# Substitutions in a Minibinder Against a HIRAN Domain Protein

The surface that this binder covers on its target, a HIRAN domain-containing protein from Staphylococcaceae, has two main parts. One is a helix rich in acidic side chains. The other is a set of strands bearing aromatic, aliphatic and charged groups, with loops alongside. The 94-residue minibinder meets both, chiefly through its helices 3 and 4.

Target sequence: MGKYREFIYDDMIAGYNHYLKDITKLAKLKHKSLLDEEYPMTELDYEDELEAGIYLDDVVLKRNTNNKFDKNAIEVRSNDVLVGFIPKKLNKKVWKEIEDAPNDVHYELNYISEDVKDEFIINEDYPERVSLAIYYDYD

Starting binder: MSAEELYELVEEKMEIIEEIAKNPKEFPRALALVRELVARAIAIVEENGYEPKEAKRIRRAGVQAIQRVIRRAPEDKREELLQLRRKFRKALSQ

Computed backbone of the complex, before any changes:
Amino acid sequence: MGKYREFIYDDMIAGYNHYLKDITKLAKLKHKSLLDEEYPMTELDYEDELEAGIYLDDVVLKRNTNNKFDKNAIEVRSNDVLVGFIPKKLNKKVWKEIEDAPNDVHYELNYISEDVKDEFIINEDYPERVSLAIYYDYD
Amino acid sequence: MSAEELYELVEEKMEIIEEIAKNPKEFPRALALVRELVARAIAIVEENGYEPKEAKRIRRAGVQAIQRVIRRAPEDKREELLQLRRKFRKALSQ
């Protein structure tokens, strides 16, 4: 593992507002999974990790060549559930940089809700955020 | 200092720190600024005390911003930033 990270993408994903029901379901399942694991930390340490955001599992990008609106569309999926897209203007750049990456590429998809601890509630004043980091390590 | 003023301080300082952290050569500076902000925020919270809802808003803003810096951190700096995040959160969980 390298000392530093080179980021190919580090921003909100596009269109996630259309999938919030699915995203919230994934986040609730992840939250329940974290509660069921043996957590060696204090209750405060556990809550600290939750407030940093819920990292969704099995994050993959899929090229959607059958998309009649954008043949270069890149779907963002978690556990094979569509959660959003790479922004259209960045499709080619992001895909090329992943292909050309000198080392293994990592994906982190973070879901932040205002009230993760007290139930996942949609808050129009403080909308949920779904961010994606795509990076590789280097030395 | 009001809760709103502390919230704005955290947001403004962390925005600058996050931008600095994007450059690996500047990461030691970003780390030093996180240390300073956390220490300052703790002192302000201990002096003023805030209602739980106010504290929660400030806490979440800072925890999430520090996490974005951790994401950029060189491997040997991640543990210190995790401890700073925890310290910040603890101070605003009273």
């Amino acid at each position: 593992m390298g000392k530093y990270r080179e980021f190919i993408y580090d921003d909100m994903i596009a269109g996630y507002n259309h999938y919030l029901k699915d995203i919230t379901k994934l986040a609730k399942l992840k939250h329940k999974s974290l509660l069921d694991e043996e957590y060696p930390m204090t209750e405060l340490d556990y809550e600290d990790e939750l407030e940093a955001g819920i990292y969704l599992d099995d994050v993959v990008l899929k090229r959607n060549t059958n998309n009649k609106f954008d043949k270069n569309a890149i779907e963002v999926r978690s556990n094979d559930v569509l959660v959003g897209f790479i922004p259209k203007k960045l499709n080619k750049k992001v895909w090329k940089e992943i292909e050309d990456a000198p080392n293994d590429v990592h994906y982190e998809l973070n879901y932040i809700s205002e009230d993760v601890k007290d139930e996942f509630i949609i808050n129009e004043d403080y909308p949920e955020r779904v961010s994606l980091a795509i990076y590789y390590d280097y030395d | 200092m009001s809760a709103e003023e502390l919230y704005e301080l955290v947001e403004e300082k962390m925005e600058i720190i996050e931008e600095i952290a994007k450059n690996p050569k500047e990461f030691p500076r970003a780390l030093a600024l996180v240390r300073e902000l956390v220490a300052r925020a703790i002192a302000i919270v201990e002096e003023n005390g805030y209602e739980p809802k106010e504290a929660k808003r400030i806490r979440r803003a800072g925890v999430q911003a520090i996490q974005r810096v951790i994401r950029r951190a060189p491997e040997d700096k991640r543990e210190e930033l995790l401890q700073l995040r925890r310290k910040f959160r603890k101070a605003l969980s009273q």

Each mutant makes one substitution in the template, the best design so far, and is compared with it. All structures and changes in binding are computer predictions rather than laboratory measurements.

## 1. Q67L

Binder Q67, in helix 3, rests against target A52 and hydrogen-bonds to target Y55. With leucine here, predicted affinity is far lower. The mutant cannot be placed reliably on the target, so its contacts are unknown. Leucine has no amide, and losing the hydrogen bond is a plausible cause.

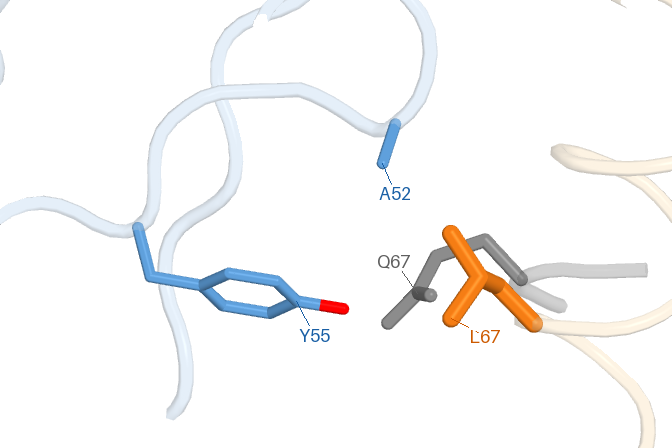
Q67L beside target A52 and Y55, with the old side chain gray, the new one orange and target residues blue. These views use one predicted model apiece and draw its polar contacts as dashes; only those that persist from model to model count as bonds in the text.

## 2. R85M

Methionine replaces a helix 4 arginine that forms salt bridges with target D48 and E49. The mutant scores far below the template, and no dependable complex emerges. Methionine is long but neutral, which suggests that this part of the acidic helix needs a positive partner.

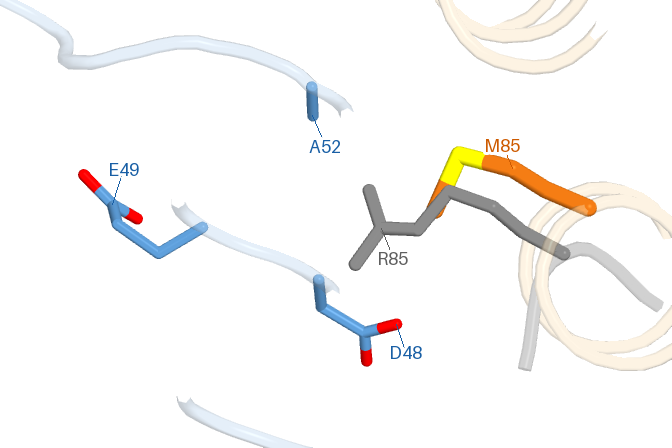
R85M with target D48, E49 and A52.

## 3. R72P

In helix 3, binder R72 lies against target F7 and pairs with target D10. Proline is expected to reduce affinity greatly. The binding geometry becomes uncertain, probably because proline both removes the charge and, lacking a backbone NH, disturbs the end of the helix.

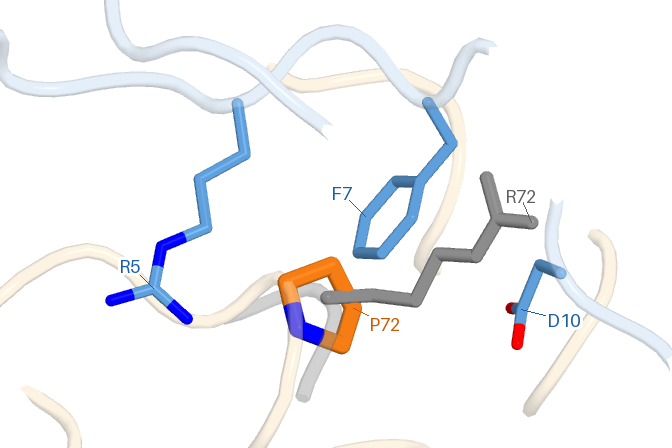
R72P near target R5, F7 and D10.

## 4. E75D

Binder E75 begins helix 4 and makes a backbone-to-backbone hydrogen bond with target K3. Shortening it to aspartate leaves predicted affinity about the same, and the template stands. Aspartate keeps that bond, adds another to the K3 backbone and touches target G2 and K3, apparently for little net benefit.

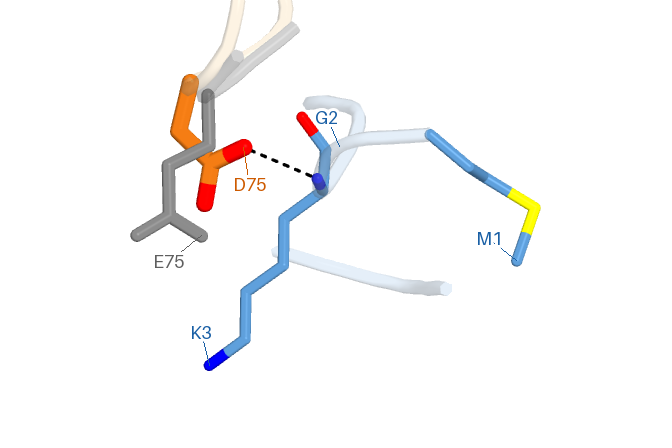
E75D beside target M1, G2 and K3.

## 5. R71Y

From helix 3, binder R71 contacts target F7 and A133, forms salt bridges with target D10 and E108, and bonds through its backbone to target R5. The tyrosine mutant scores far below the template and has no convincing placement. A rigid, neutral ring probably cannot serve a site that combines nonpolar surface with two carboxylates.

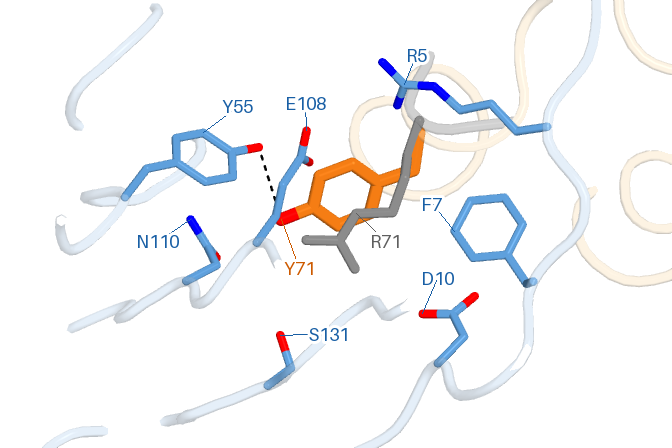
R71Y among target residues including R5, F7, D10 and E108.

## 6. R60H

Binder R60, in helix 3, hydrogen-bonds to the backbone of target S113. Histidine scores about level with the template and is not adopted. It contacts target E51 and E114, bonding to the former and to the backbone of the latter. One set of polar contacts seems to compensate for another.

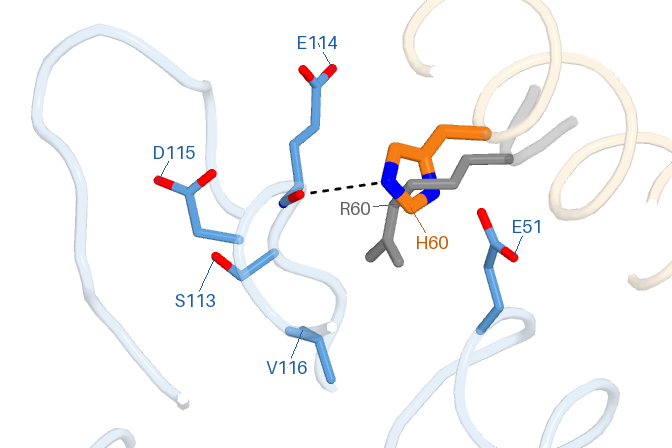
R60H with target E51 and S113 through V116.

## 7. R59K

Lysine replaces a helix 3 arginine that leans on target E51 and forms a salt bridge with it. Predicted affinity is lower. Both interactions persist with lysine, so the contacts do not explain the decline.

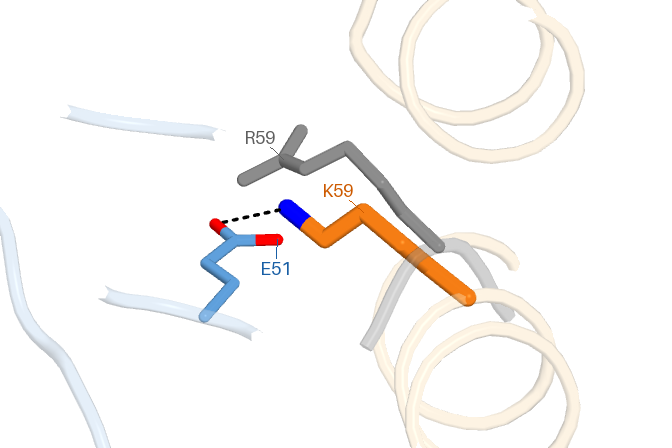
R59K beside target E51.

## 8. Q64R

Binder Q64, in helix 3, sits against target I112. Arginine is expected to have little effect on affinity, and the template is retained. The new side chain still touches I112 and bonds to the backbones of target E51 and S113. Binder R60 gains a salt bridge to target E114 while binder K56 loses one to target D115, so gains and losses may cancel.

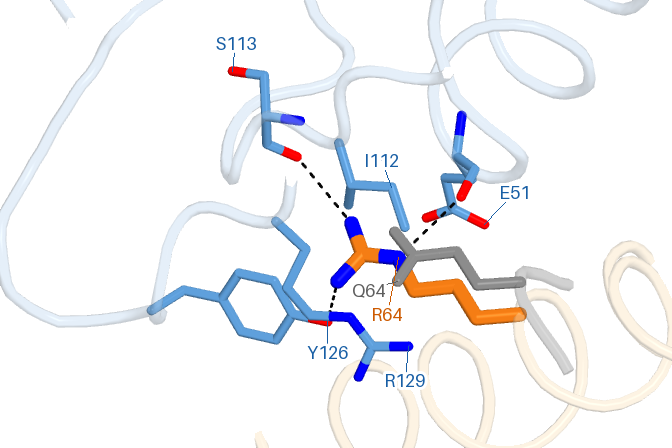
Q64R among target E51, I112, S113, Y126 and R129.

## 9. E75L

Leucine replaces the helix 4 glutamate whose backbone bonds to target K3. Predicted affinity is higher, and this mutant becomes the template. The backbone bond survives, and leucine lies against K3. Elsewhere, binder R89 gains a salt bridge to target D48, and binder R71 loses its bridge to target E108. Aspartate also touches K3 without benefit, so the nonpolar character of the new contact may be what counts.

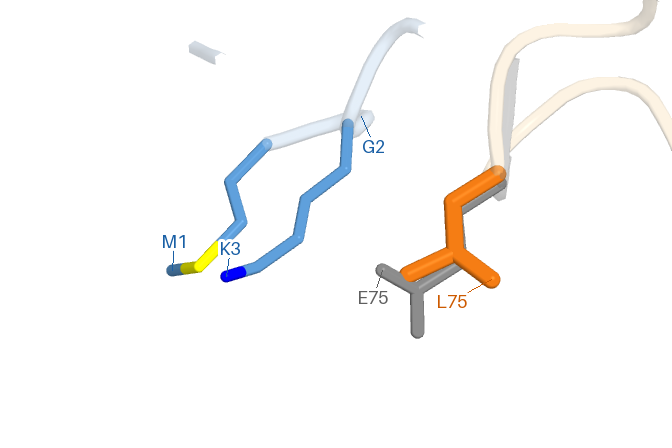
E75L beside target M1, G2 and K3.

## 10. D76N

Binder D76, in helix 4, has no persistent contact with the target. Its neutral counterpart, asparagine, scores far below the template. Asparagine makes no lasting contact either, but binder L75 stops packing against target K3, while binder R86 gains a salt bridge to target D45. The negative charge may help position this end of the helix near K3, although the contacts hardly account for so large a drop.

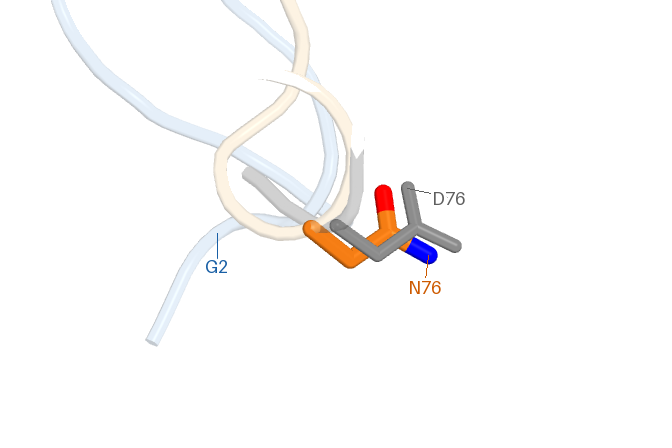
D76N near target G2.

## 11. R78W

In helix 4, binder R78 sits close to another positive residue, target R5. Tryptophan is expected to reduce affinity sharply. Its ring only grazes R5, binder P74 leaves target Y4, and binder L75 loses both interactions with target K3. Binder R60, R71 and R86 gain contacts, but the disruption near the target's N terminus appears to outweigh these and any relief of repulsion.

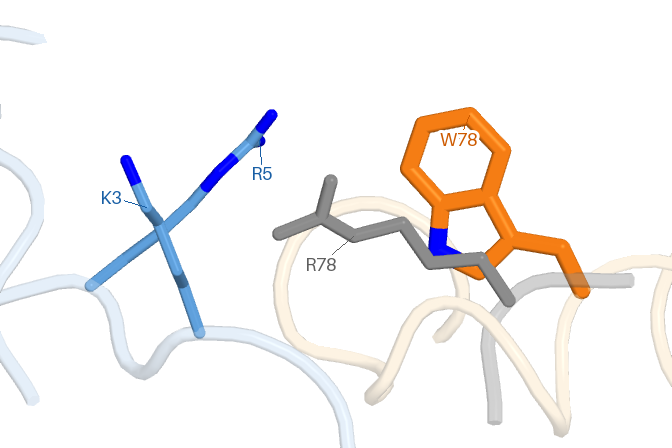
R78W with target K3 and R5.

## 12. R68Q

Glutamine replaces a helix 3 arginine lying near the like-charged target R129. The mutant scores below the template. Glutamine just brushes target D10, binder Q64 gains a bond to the backbone of target E51, and binder R78 settles against target R5. These contacts offer no clear explanation, though losing a positive charge may weaken attraction to a largely acidic target.

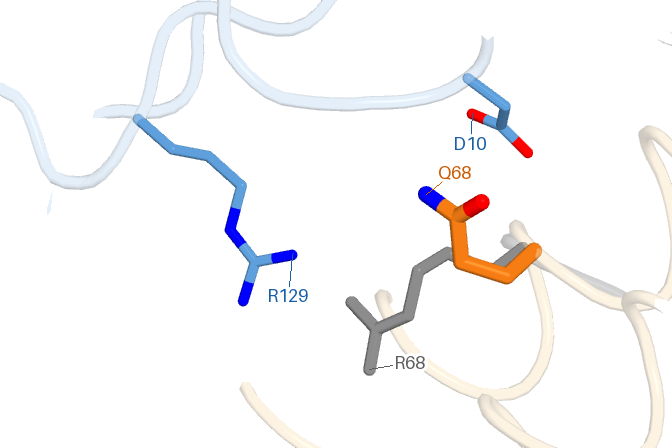
R68Q with target D10 and R129.

## 13. Q67F

Phenylalanine takes the place of the helix 3 glutamine that touches target A52 and bonds to target Y55. Predicted affinity is much lower, and the binder's position is unresolved. Leucine and phenylalanine differ in size and shape yet fare alike, pointing to a need for the polar amide.

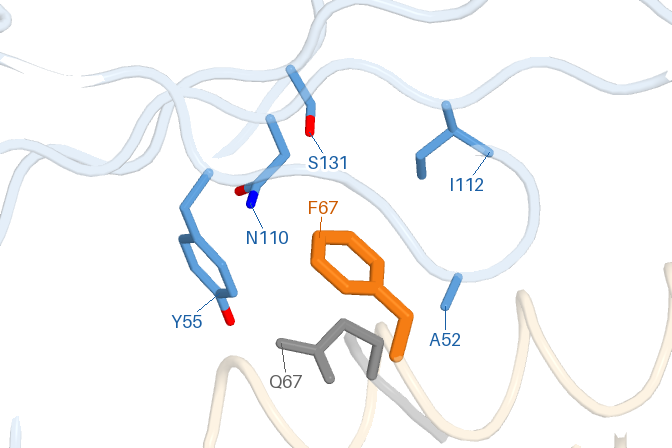
Q67F among target A52, Y55, N110, I112 and S131.

## 14. R60H

In the template carrying E75L, binder R60 bonds to the backbone of target S113 and also lies against target E114, forming a salt bridge. Histidine again leaves predicted affinity essentially unchanged and is not kept. It touches target E114 and Y126, while binder R86 and R89 lose some contacts with the acidic helix. The position seems able to accommodate different contact patterns.

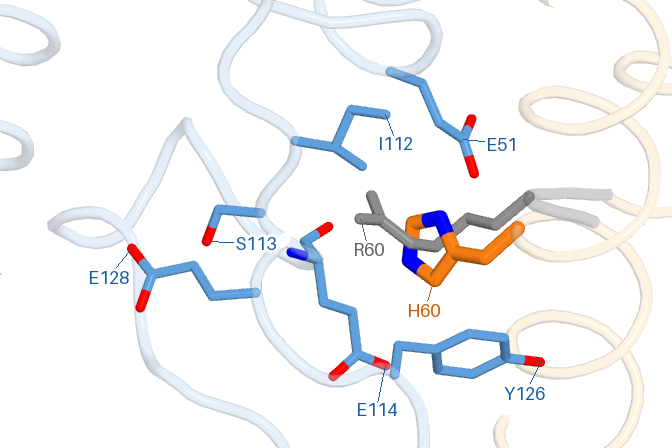
R60H among target residues including S113, E114 and Y126.

## 15. R59K

Binder R59 still packs and pairs with target E51, and here it also lies near target K117. Lysine is expected to reduce affinity in this background too. It keeps the salt bridge but loses the packing. Because the earlier lysine mutant keeps both and still declines, the shared cause may be the loss of arginine's broad guanidinium group, which can engage both oxygens of a carboxylate.

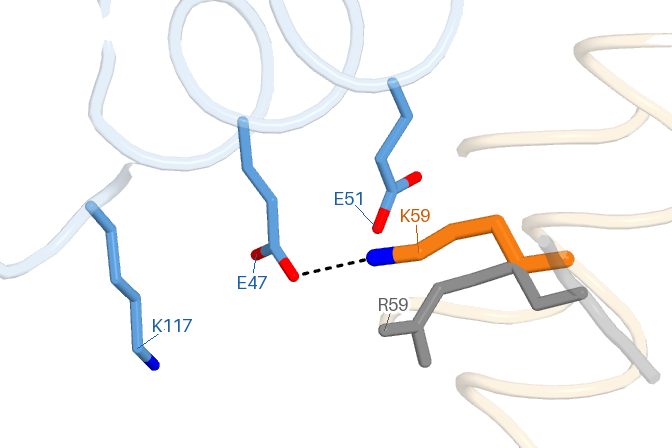
R59K with target E47, E51 and K117.

## 16. R78K

Lysine preserves the charge of binder R78, the neighbor of target R5. This mutant scores below the template. The like charges remain close, while binder P74 parts from target Y4 and binder L75 from target K3. Charge alone is apparently insufficient to keep this segment seated.

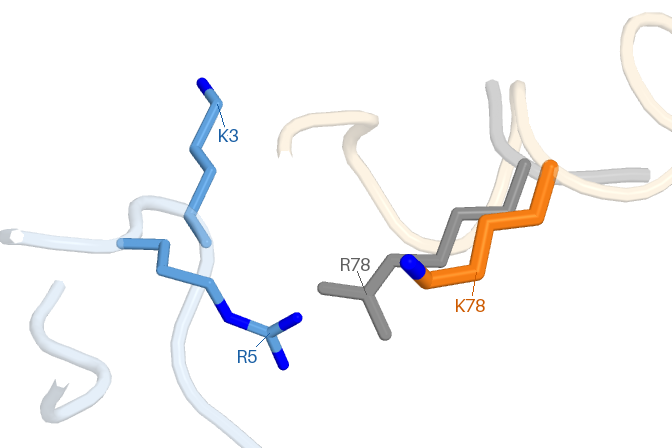
R78K beside target K3 and R5.

## 17. R78I

Isoleucine puts a short, branched, nonpolar side chain in place of the same arginine near target R5. Predicted affinity is far lower. Isoleucine finds no stable partner, and the contacts with target Y4 and K3 disappear again. All three replacements share this loss, suggesting that arginine supports the local structure and that lysine, the most similar, is the least disruptive substitute.

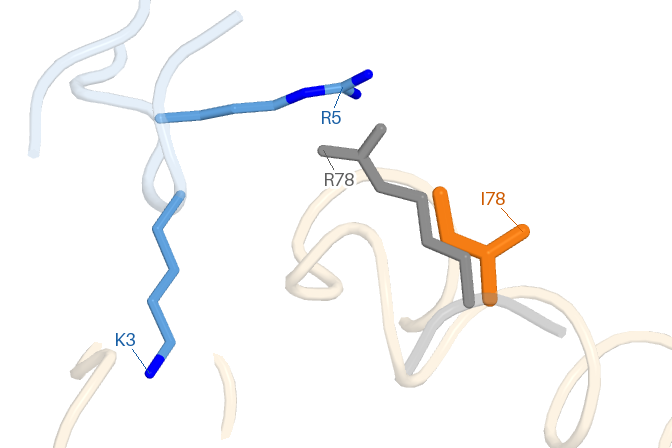
R78I near target K3 and R5.

## 18. R89H

Binder R89, in helix 4, lies across target E47, D48 and E51, forming salt bridges with the first two. Histidine is expected to enhance affinity greatly, and the mutant becomes the template. The ring rests on target L44, E47 and D48 without salt bridges. New packing also appears between binder R60 and target E51, binder R85 and target D48, and binder R86 and target D45. A compact side chain may let the binder fit more closely against the acidic helix.

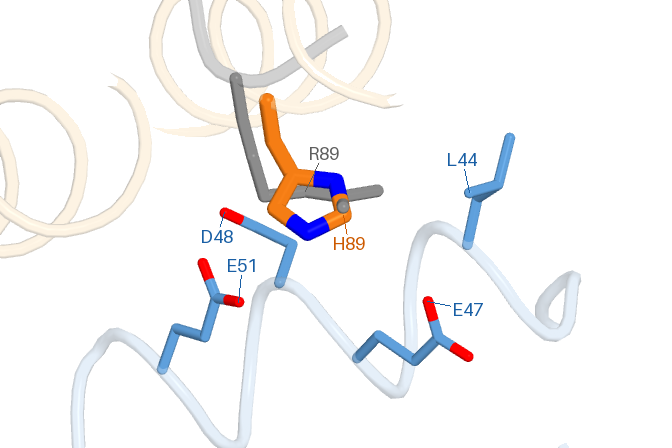
R89H with target L44, E47, D48 and E51.

## The resulting design

The best design is E75L+R89H, whose predicted affinity is far higher than that of the starting binder. Its interface is modelled with confidence.

Final binder: MSAEELYELVEEKMEIIEEIAKNPKEFPRALALVRELVARAIAIVEENGYEPKEAKRIRRAGVQAIQRVIRRAPLDKREELLQLRRKFHKALSQ

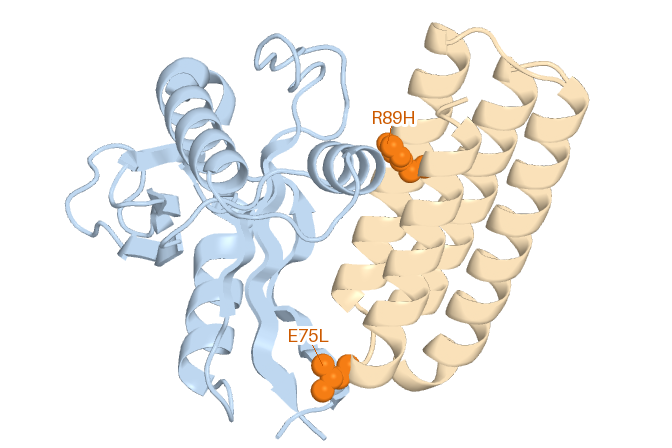
The final complex, with the target pale blue, the binder pale orange and the side chains of E75L+R89H as orange spheres.

## What this target wants from a binder

Along the target's acidic helix, the predictions favor arginine at binder position 59, facing target E51, and at position 85, facing target D48 and E49. Binder R86 adds further salt bridges, although no mutant tests it. At position 89, a compact histidine is preferred even at the cost of salt bridges.

In helix 3, the predictions also favor glutamine at binder position 67 to bond with target Y55, and arginines at 71 and 72 to cover target F7 and pair with target D10. Positions 60 and 64 tolerate the polar substitutions tried.

Near the target's N terminus, the favored binder residues are leucine at 75, aspartate at 76 (which pairs with target K3 in the final model) and arginine at 78.

The predictions argue against nonpolar replacements at binder positions 67 and 85, tyrosine at 71, proline at 72, neutralizing position 76, and treating lysine as equivalent to arginine. They also discourage removing binder R68 or R78 merely because a like charge lies nearby.